Mutating an antibody Fv against a Trichoderma ABM domain-containing protein

The target was an ABM domain-containing protein from Trichoderma: MSTSEAIHQCVFIYPKPDKLDQVRQIFKQLADAAQADEPGSLVWAVHERDISAGEPMIVVWEIYENAAARLAHRQNPVHVKLVRVLTEDGLFARPVEIMPLNHLAGSLGPGLKKV

The starting Fv, with its heavy and light chains each numbered sequentially, was: VH: EVQLQESGPSLVKPSQTLSLTCSVTGDSVTSNAWSWIRKFPGNKLEYMGYIAKDGSAYYHPSLKSRISITRDTSKNQYYLQLNSVTTEDTATYYCARYNSDYWGQGTSVTVSS VL: DIVLTQSPATLSVTPGDSVSLSCRASQSVDFYIHWYQQKSHESPRLLIKYEIQLASGIPSRFSGSGSGTDFTLSINSVETEDFGMYFCQQSFFQRSTFGGGTKLEIK

Folding the sequences together gives this model.
């Protein structure tokens, strides 16, 4: 499954309620860019908290093949541009959290590519 | 060409409020985010905070009880207010466009009796 | 809050030497690390943005590298105009902080 080189993390984003739709569109663009341009971004999946469960929150589940793949993601021009927008426009209610992870167990199901 | 210029008092007494102005030309204070940074004696820099494009401000946790960053769009200026200063607030204060494309020259402020 | 620790505090070198300056973050800042040079009586000058990107007008002898918590500024063949203070800054969204700085001085 995971190799010793793979990098796993989750990123937690807390949009201001009145900016939620704008933040949603930005993360859709980021996911599309990763899918189009970044073969080493093995998982780049955006989920959002169910609105009934509390404050708005977006979670990005990220798996990079290795350090070079994470670097390629960070250098993607779409990524660079949209990160400036996210911080400069005042879109977040509270700070972004990055949670580094180690793979423990599990695998992706066969139907996930269809998303 | 974007230019920033700090202005305000060079001497403030302890327990008073330090108020500084950054005048911006060549850009609009509503089109970007804008920062305040200070340099202490001994060459230590501290990022104090910034005002975002929507007018909300974000502050260093150690300062958040006594700092305010605001702007005036009609004058194209943004401001630092630091309450209850002590001699440890003696520093050179810089305004800068967020992520430091452009910086002011800095203004020296001494807090002394 | 995120603490950036720079080392060494002072580095004495002869022009022509190659050097590396370290910046370590107390938690991951991903690639949101930037490097500044500040000479006496000047405002900080941006050298490297986003870990590795050379800022406009900066000589190619400067380069950056890192790994989310450990970052390095490298200067290949130091020149006399390179002496001064060097600061790392993280801009992890709203939580920006600076490191304590490294002084690069002539031996």

Nothing was measured experimentally; all structures and binding effects were computational predictions.

The first mutant changed F to Y at light position 31, in CDR-L1, and was predicted to leave binding about unchanged. Both rings lay against target R74 and H79. Tyrosine added a hydrogen bond to H79, but light I52 lost its packing with target Q75, which may have offset the gain. The starting design remained the baseline.

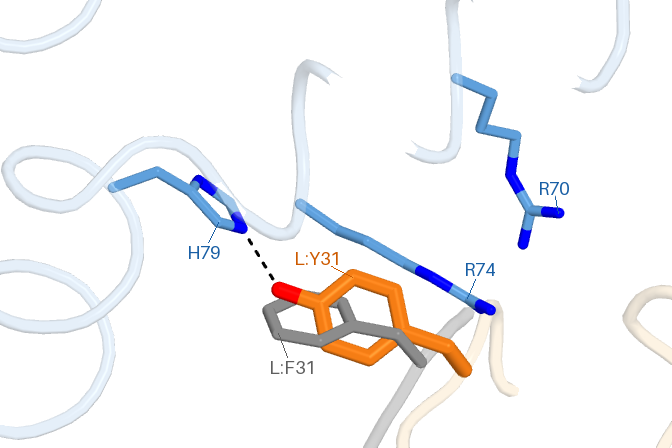
F to Y at light position 31, with the old side chain in gray, the new one in orange, and target R70, R74 and H79 in blue. Dashes in these pictures mark polar contacts in a single prediction; the text counts only contacts that most of the models share.

Next came D to K at heavy position 54, in CDR-H2, and the prediction was greatly reduced binding. The aspartate had formed salt bridges with target K16 and K19. The mutant could not be placed reliably, but putting a positive charge beside those lysines probably turned attraction into repulsion. The aspartate was kept.

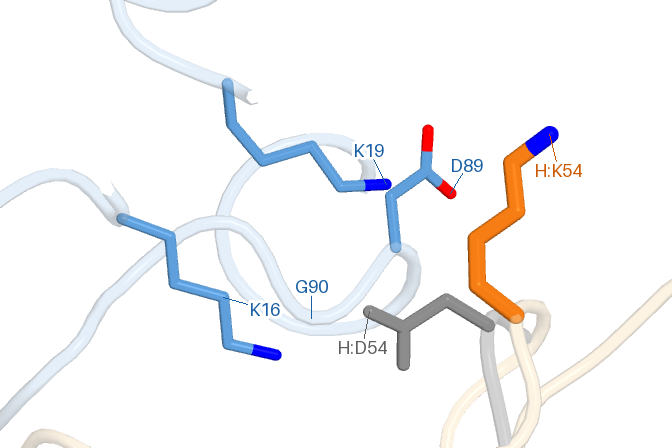
D to K at heavy position 54, laid onto the earlier design's pose, with target K16, K19, D89 and G90.

The mutant bearing Y to N at heavy position 50 and F to R at light position 93 was modelled to engage the target far less tightly than the baseline. In CDR-H2, heavy Y50 had hydrogen-bonded to the backbone of target T87, while in CDR-L3, light F93 had rested on target T87, F92 and V96. Asparagine may have been too short, and arginine too polar for that largely hydrophobic patch. No dependable structure emerged, and neither mutation could be blamed alone. Both were dropped.

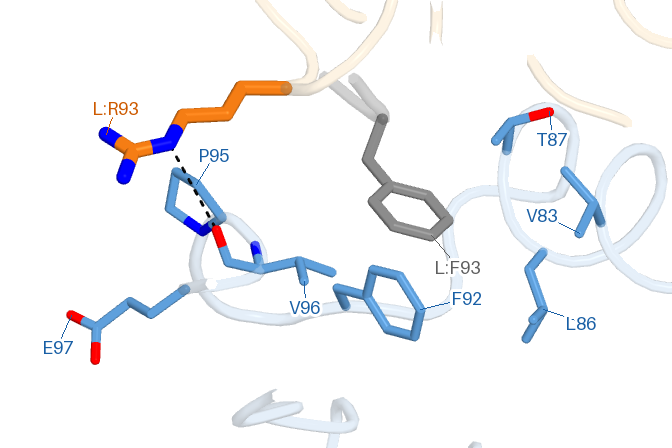
F to R at light position 93, with target residues including T87, F92 and V96.

Together, F to I at light position 31 and R to L at light position 95 underperformed the baseline in predicted binding and were discarded. They removed the ring beside target R74 and H79 and the CDR-L3 arginine that had leaned on target P95. The mutant's placement was too uncertain to show which loss mattered.

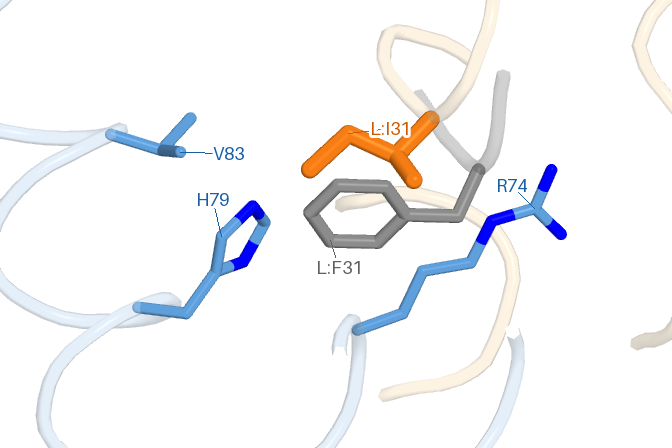
F to I at light position 31, with target R74, H79 and V83.

Changing F to Y at light position 93 was predicted to make little difference to binding. Tyrosine covered target T87, F92 and V96 as phenylalanine had, suggesting that this patch accepted either ring. Elsewhere, light D30 lost its salt bridge with target R74. The baseline stayed as it was.

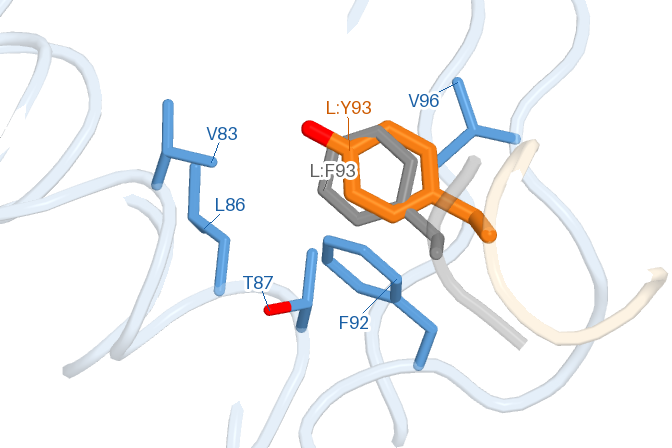
F to Y at light position 93, with target V83, L86, T87, F92 and V96.

For F to K at light position 31, the computed result was reduced binding. No trustworthy pose was found, but lysine removed the aromatic packing and may have brought a like charge close to target R74. It was not adopted.

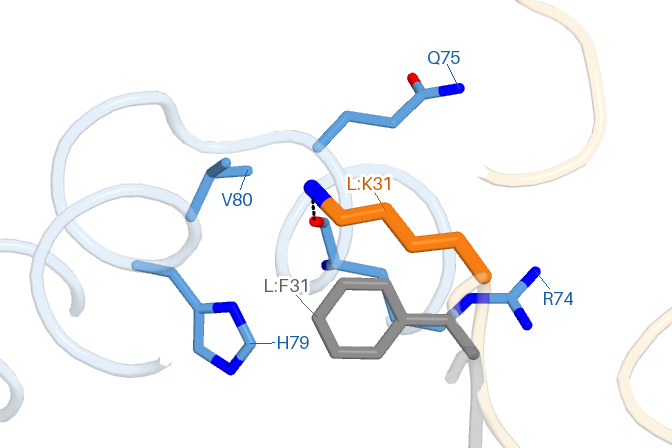
F to K at light position 31, with target R74, Q75, H79 and V80.

The mutant bearing N to H at heavy position 32 and F to G at light position 31 was expected to bind more tightly than the baseline. The CDR-H1 histidine, like the asparagine before it, only grazed target E88. Glycine gave up the ring's packing on target R74 and H79, while light Y32 gained a hydrogen bond to target H79 and light F93 reached target V83. Other contacts disappeared, including hydrogen bonds from heavy Y58 to target K16 and from light Q94 to the backbone of target F92. Glycine may have let CDR-L1 settle in a way that isoleucine and lysine could not, although its effect was never separated from the histidine's. Both mutations entered the baseline.

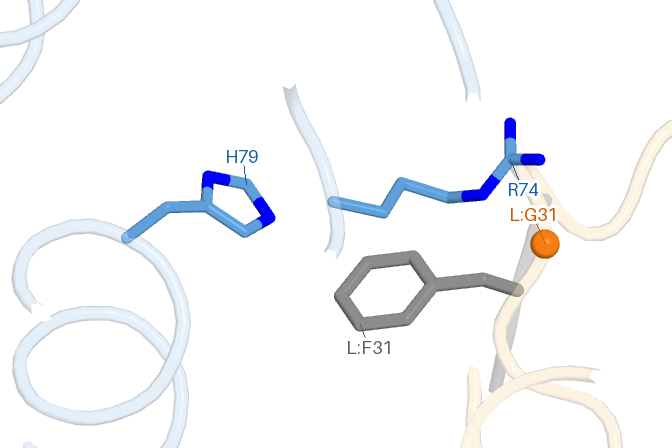
F to G at light position 31, with target R74 and H79.

A CDR-H2 pair, A to S at heavy position 52 and S to D at heavy position 56, fell short of the baseline in predicted binding. Heavy position 52 stayed in faint contact with target E88 to G90, and heavy position 56 exchanged a hydrogen bond with target K16 for a salt bridge. However, heavy D54 switched its own salt bridge from target K16 to K19, and heavy Y98 lost its packing on target E88. The new aspartate seemed to compete with its neighbor for the same lysine. Neither mutation was kept.

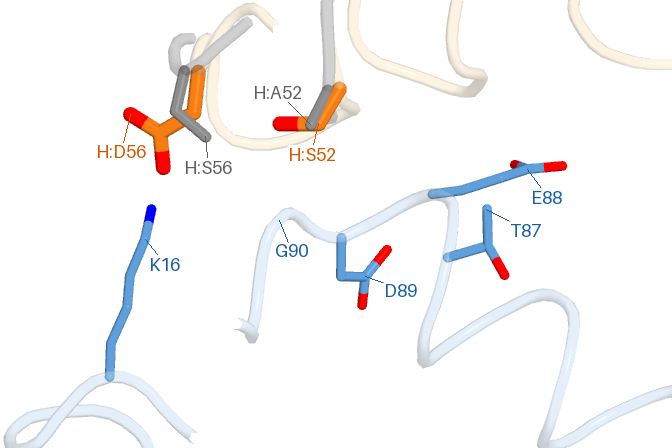
A to S at heavy position 52 and S to D at heavy position 56, with target K16 and T87 to G90.

Changing I to T at light position 52, in CDR-L2, was predicted to strengthen binding. Isoleucine had simply rested against target Q75, whereas threonine hydrogen-bonded to it, plausibly a better match for a polar amide. Backbone hydrogen bonds also appeared between light Y50 and target Q75 and between heavy Y98 and target R84. Light D30 no longer sat near the like charge of target E62, though light Y32 lost its packing on target V83. This mutant became the baseline.

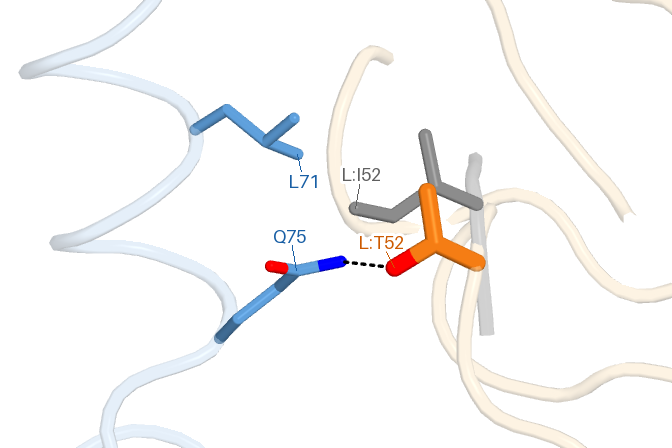
I to T at light position 52, with target L71 and Q75.

With Y to S at heavy position 58, in CDR-H2, the prediction was much weaker binding. The tyrosine had lain over target G90 and hydrogen-bonded to the backbone of target F92. Serine, apparently too short, made no lasting contact, and heavy Y50 also lost its packing on target T87. The tyrosine stayed.

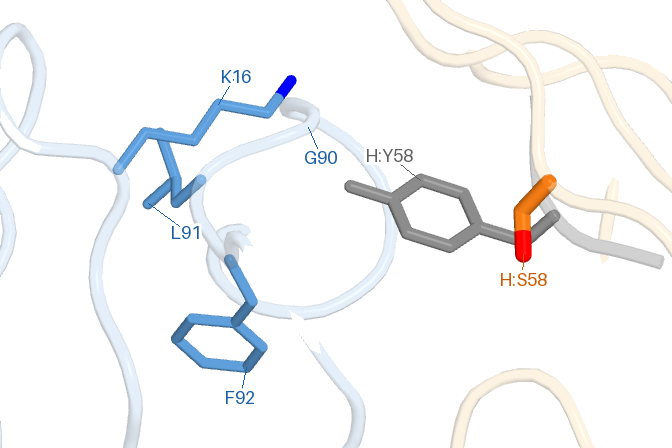
Y to S at heavy position 58, with target K16, G90, L91 and F92.

The mutant bearing A to Y at heavy position 52 was modelled to hold the target far less tightly than the baseline and was set aside. Alanine had only brushed target T87 to G90, and the mutant had no reliable pose. A large ring probably did not fit there. Since even serine had appeared in a losing pair, the light contact may have marked a narrow gap.

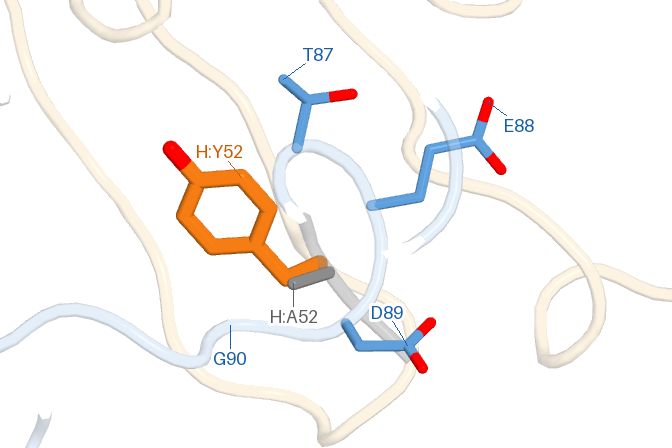
A to Y at heavy position 52, with target T87, E88, D89 and G90.

Y to K at heavy position 58 fell far below the baseline in computed binding and was also dropped. Lysine scarcely reached target F92 and replaced neither the ring's packing on target G90 nor the hydrogen bond. Length alone seemed insufficient, and a positive charge near target K16 may have added to the cost.

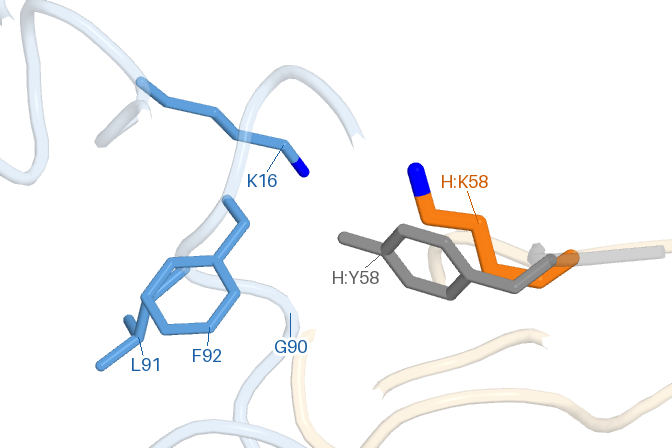
Y to K at heavy position 58, with target K16, G90, L91 and F92.

Changing F to I at light position 93 was predicted to weaken binding. Both side chains touched target V83, T87, F92 and V96, so the local contacts did not explain the result. Farther away, heavy Y98 and N99 lost backbone hydrogen bonds with target R84. As tyrosine had been tolerated, a broad ring may have seated the Fv better than a branched side chain. Phenylalanine was retained.

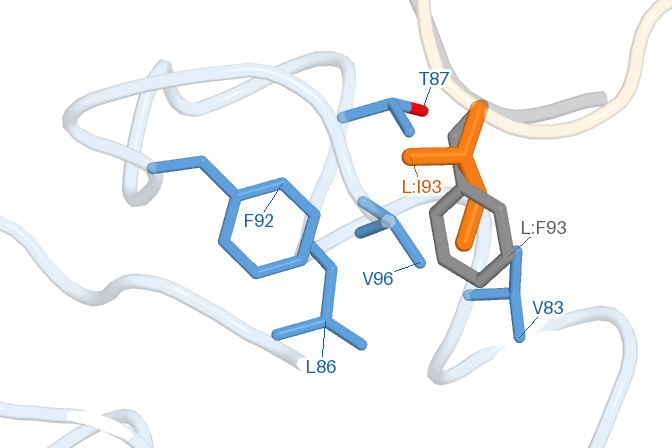
F to I at light position 93, with target V83, L86, T87, F92 and V96.

For Y to A at heavy position 58, the computed result was sharply reduced binding. Alanine kept no stable hold on target G90 or F92, and heavy Y50 and Y98 lost their packing on target T87. Together with serine and lysine, this pointed to a need for tyrosine's ring, its hydroxyl or both. The baseline was unchanged.

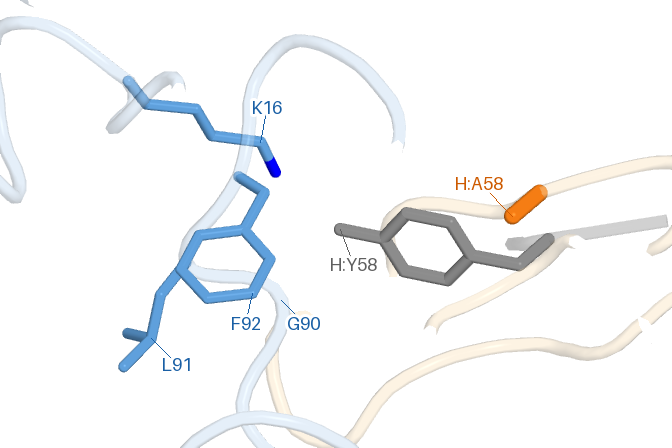
Y to A at heavy position 58, with target K16, G90, L91 and F92.

The mutant bearing V to G at light position 29, in CDR-L1, was expected to engage the target more tightly than the baseline. Valine had only skimmed target R74, whereas glycine made a backbone hydrogen bond to target R70. Target R74 gained hydrogen bonds with light G31 and Y32 and a salt bridge with light E51, while the heavy chain lost some backbone hydrogen bonds to target R84 and E88. A more flexible loop probably let the main chain approach the arginines. The mutation was carried forward.

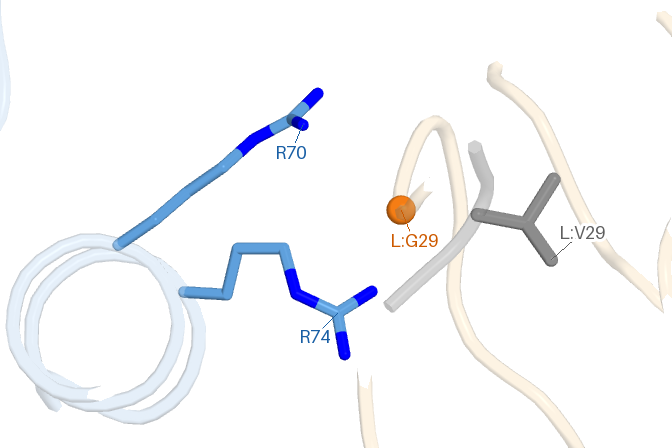
V to G at light position 29, with target R70 and R74.

Reverting G to V at light position 29 while changing F to S at light position 92 underperformed the baseline in predicted binding. The backbone hydrogen bonds from light position 29 to target R70 and from light G31 to target R74 vanished. In CDR-L3, serine made no steady contact where the ring had covered target V96 and I98. The reversion undid an earlier gain, so serine's own cost remained uncertain. Neither mutation was kept.

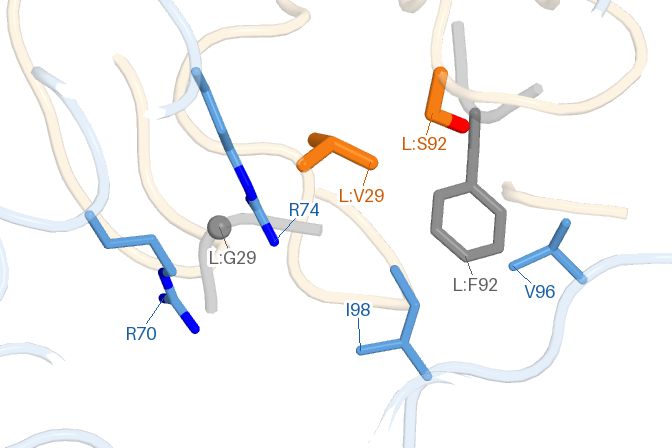
G to V at light position 29 and F to S at light position 92, with target R70, R74, V96 and I98.

The best design carried N to H at heavy position 32, V to G at light position 29, F to G at light position 31 and I to T at light position 52. It was predicted to bind far better than the start, with moderate confidence in the modelled interface.

Its sequence was: VH: EVQLQESGPSLVKPSQTLSLTCSVTGDSVTSHAWSWIRKFPGNKLEYMGYIAKDGSAYYHPSLKSRISITRDTSKNQYYLQLNSVTTEDTATYYCARYNSDYWGQGTSVTVSS VL: DIVLTQSPATLSVTPGDSVSLSCRASQSGDGYIHWYQQKSHESPRLLIKYETQLASGIPSRFSGSGSGTDFTLSINSVETEDFGMYFCQQSFFQRSTFGGGTKLEIK

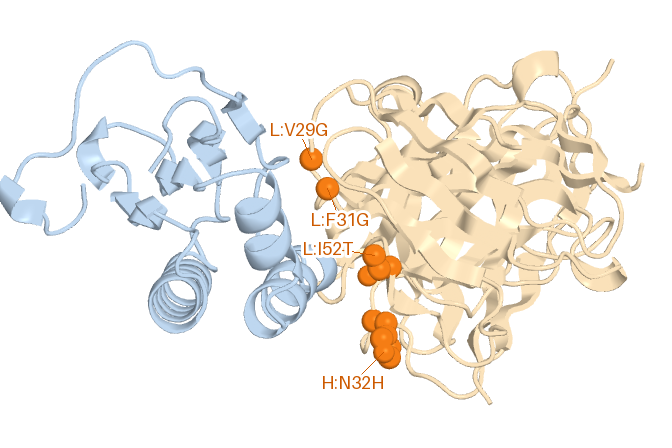
The whole final complex, with the target in pale blue, the Fv in pale orange, and side chains that differ from the start as orange spheres.

On the heavy chain, the predictions favored leaving CDR-H2 intact. That meant an acid at position 54 facing target K16, a small residue at 52, serine at 56 and tyrosine at 58 over target G90. Heavy K53 paired with target D89 and heavy Y50 and Y98 rested on target T87, although none of these was tested alone. On the light chain, the predictions favored an aromatic ring at 93 for the hydrophobic patch around target V83, F92 and V96, with light F92 alongside on target V96 and I98. They also favored a glycine-rich CDR-L1 offering its backbone to target R70 and R74, which paired with acidic light D30 and E51, respectively. The evidence for glycine was clearer at light position 29 than at 31. Threonine was preferred at light position 52, though its bond to target Q75 did not persist in the final model. The changes to avoid, by these predictions, were positive charges near the target's lysines and arginines, bulk at heavy position 52, and loss of the ring at heavy position 58 or light position 93.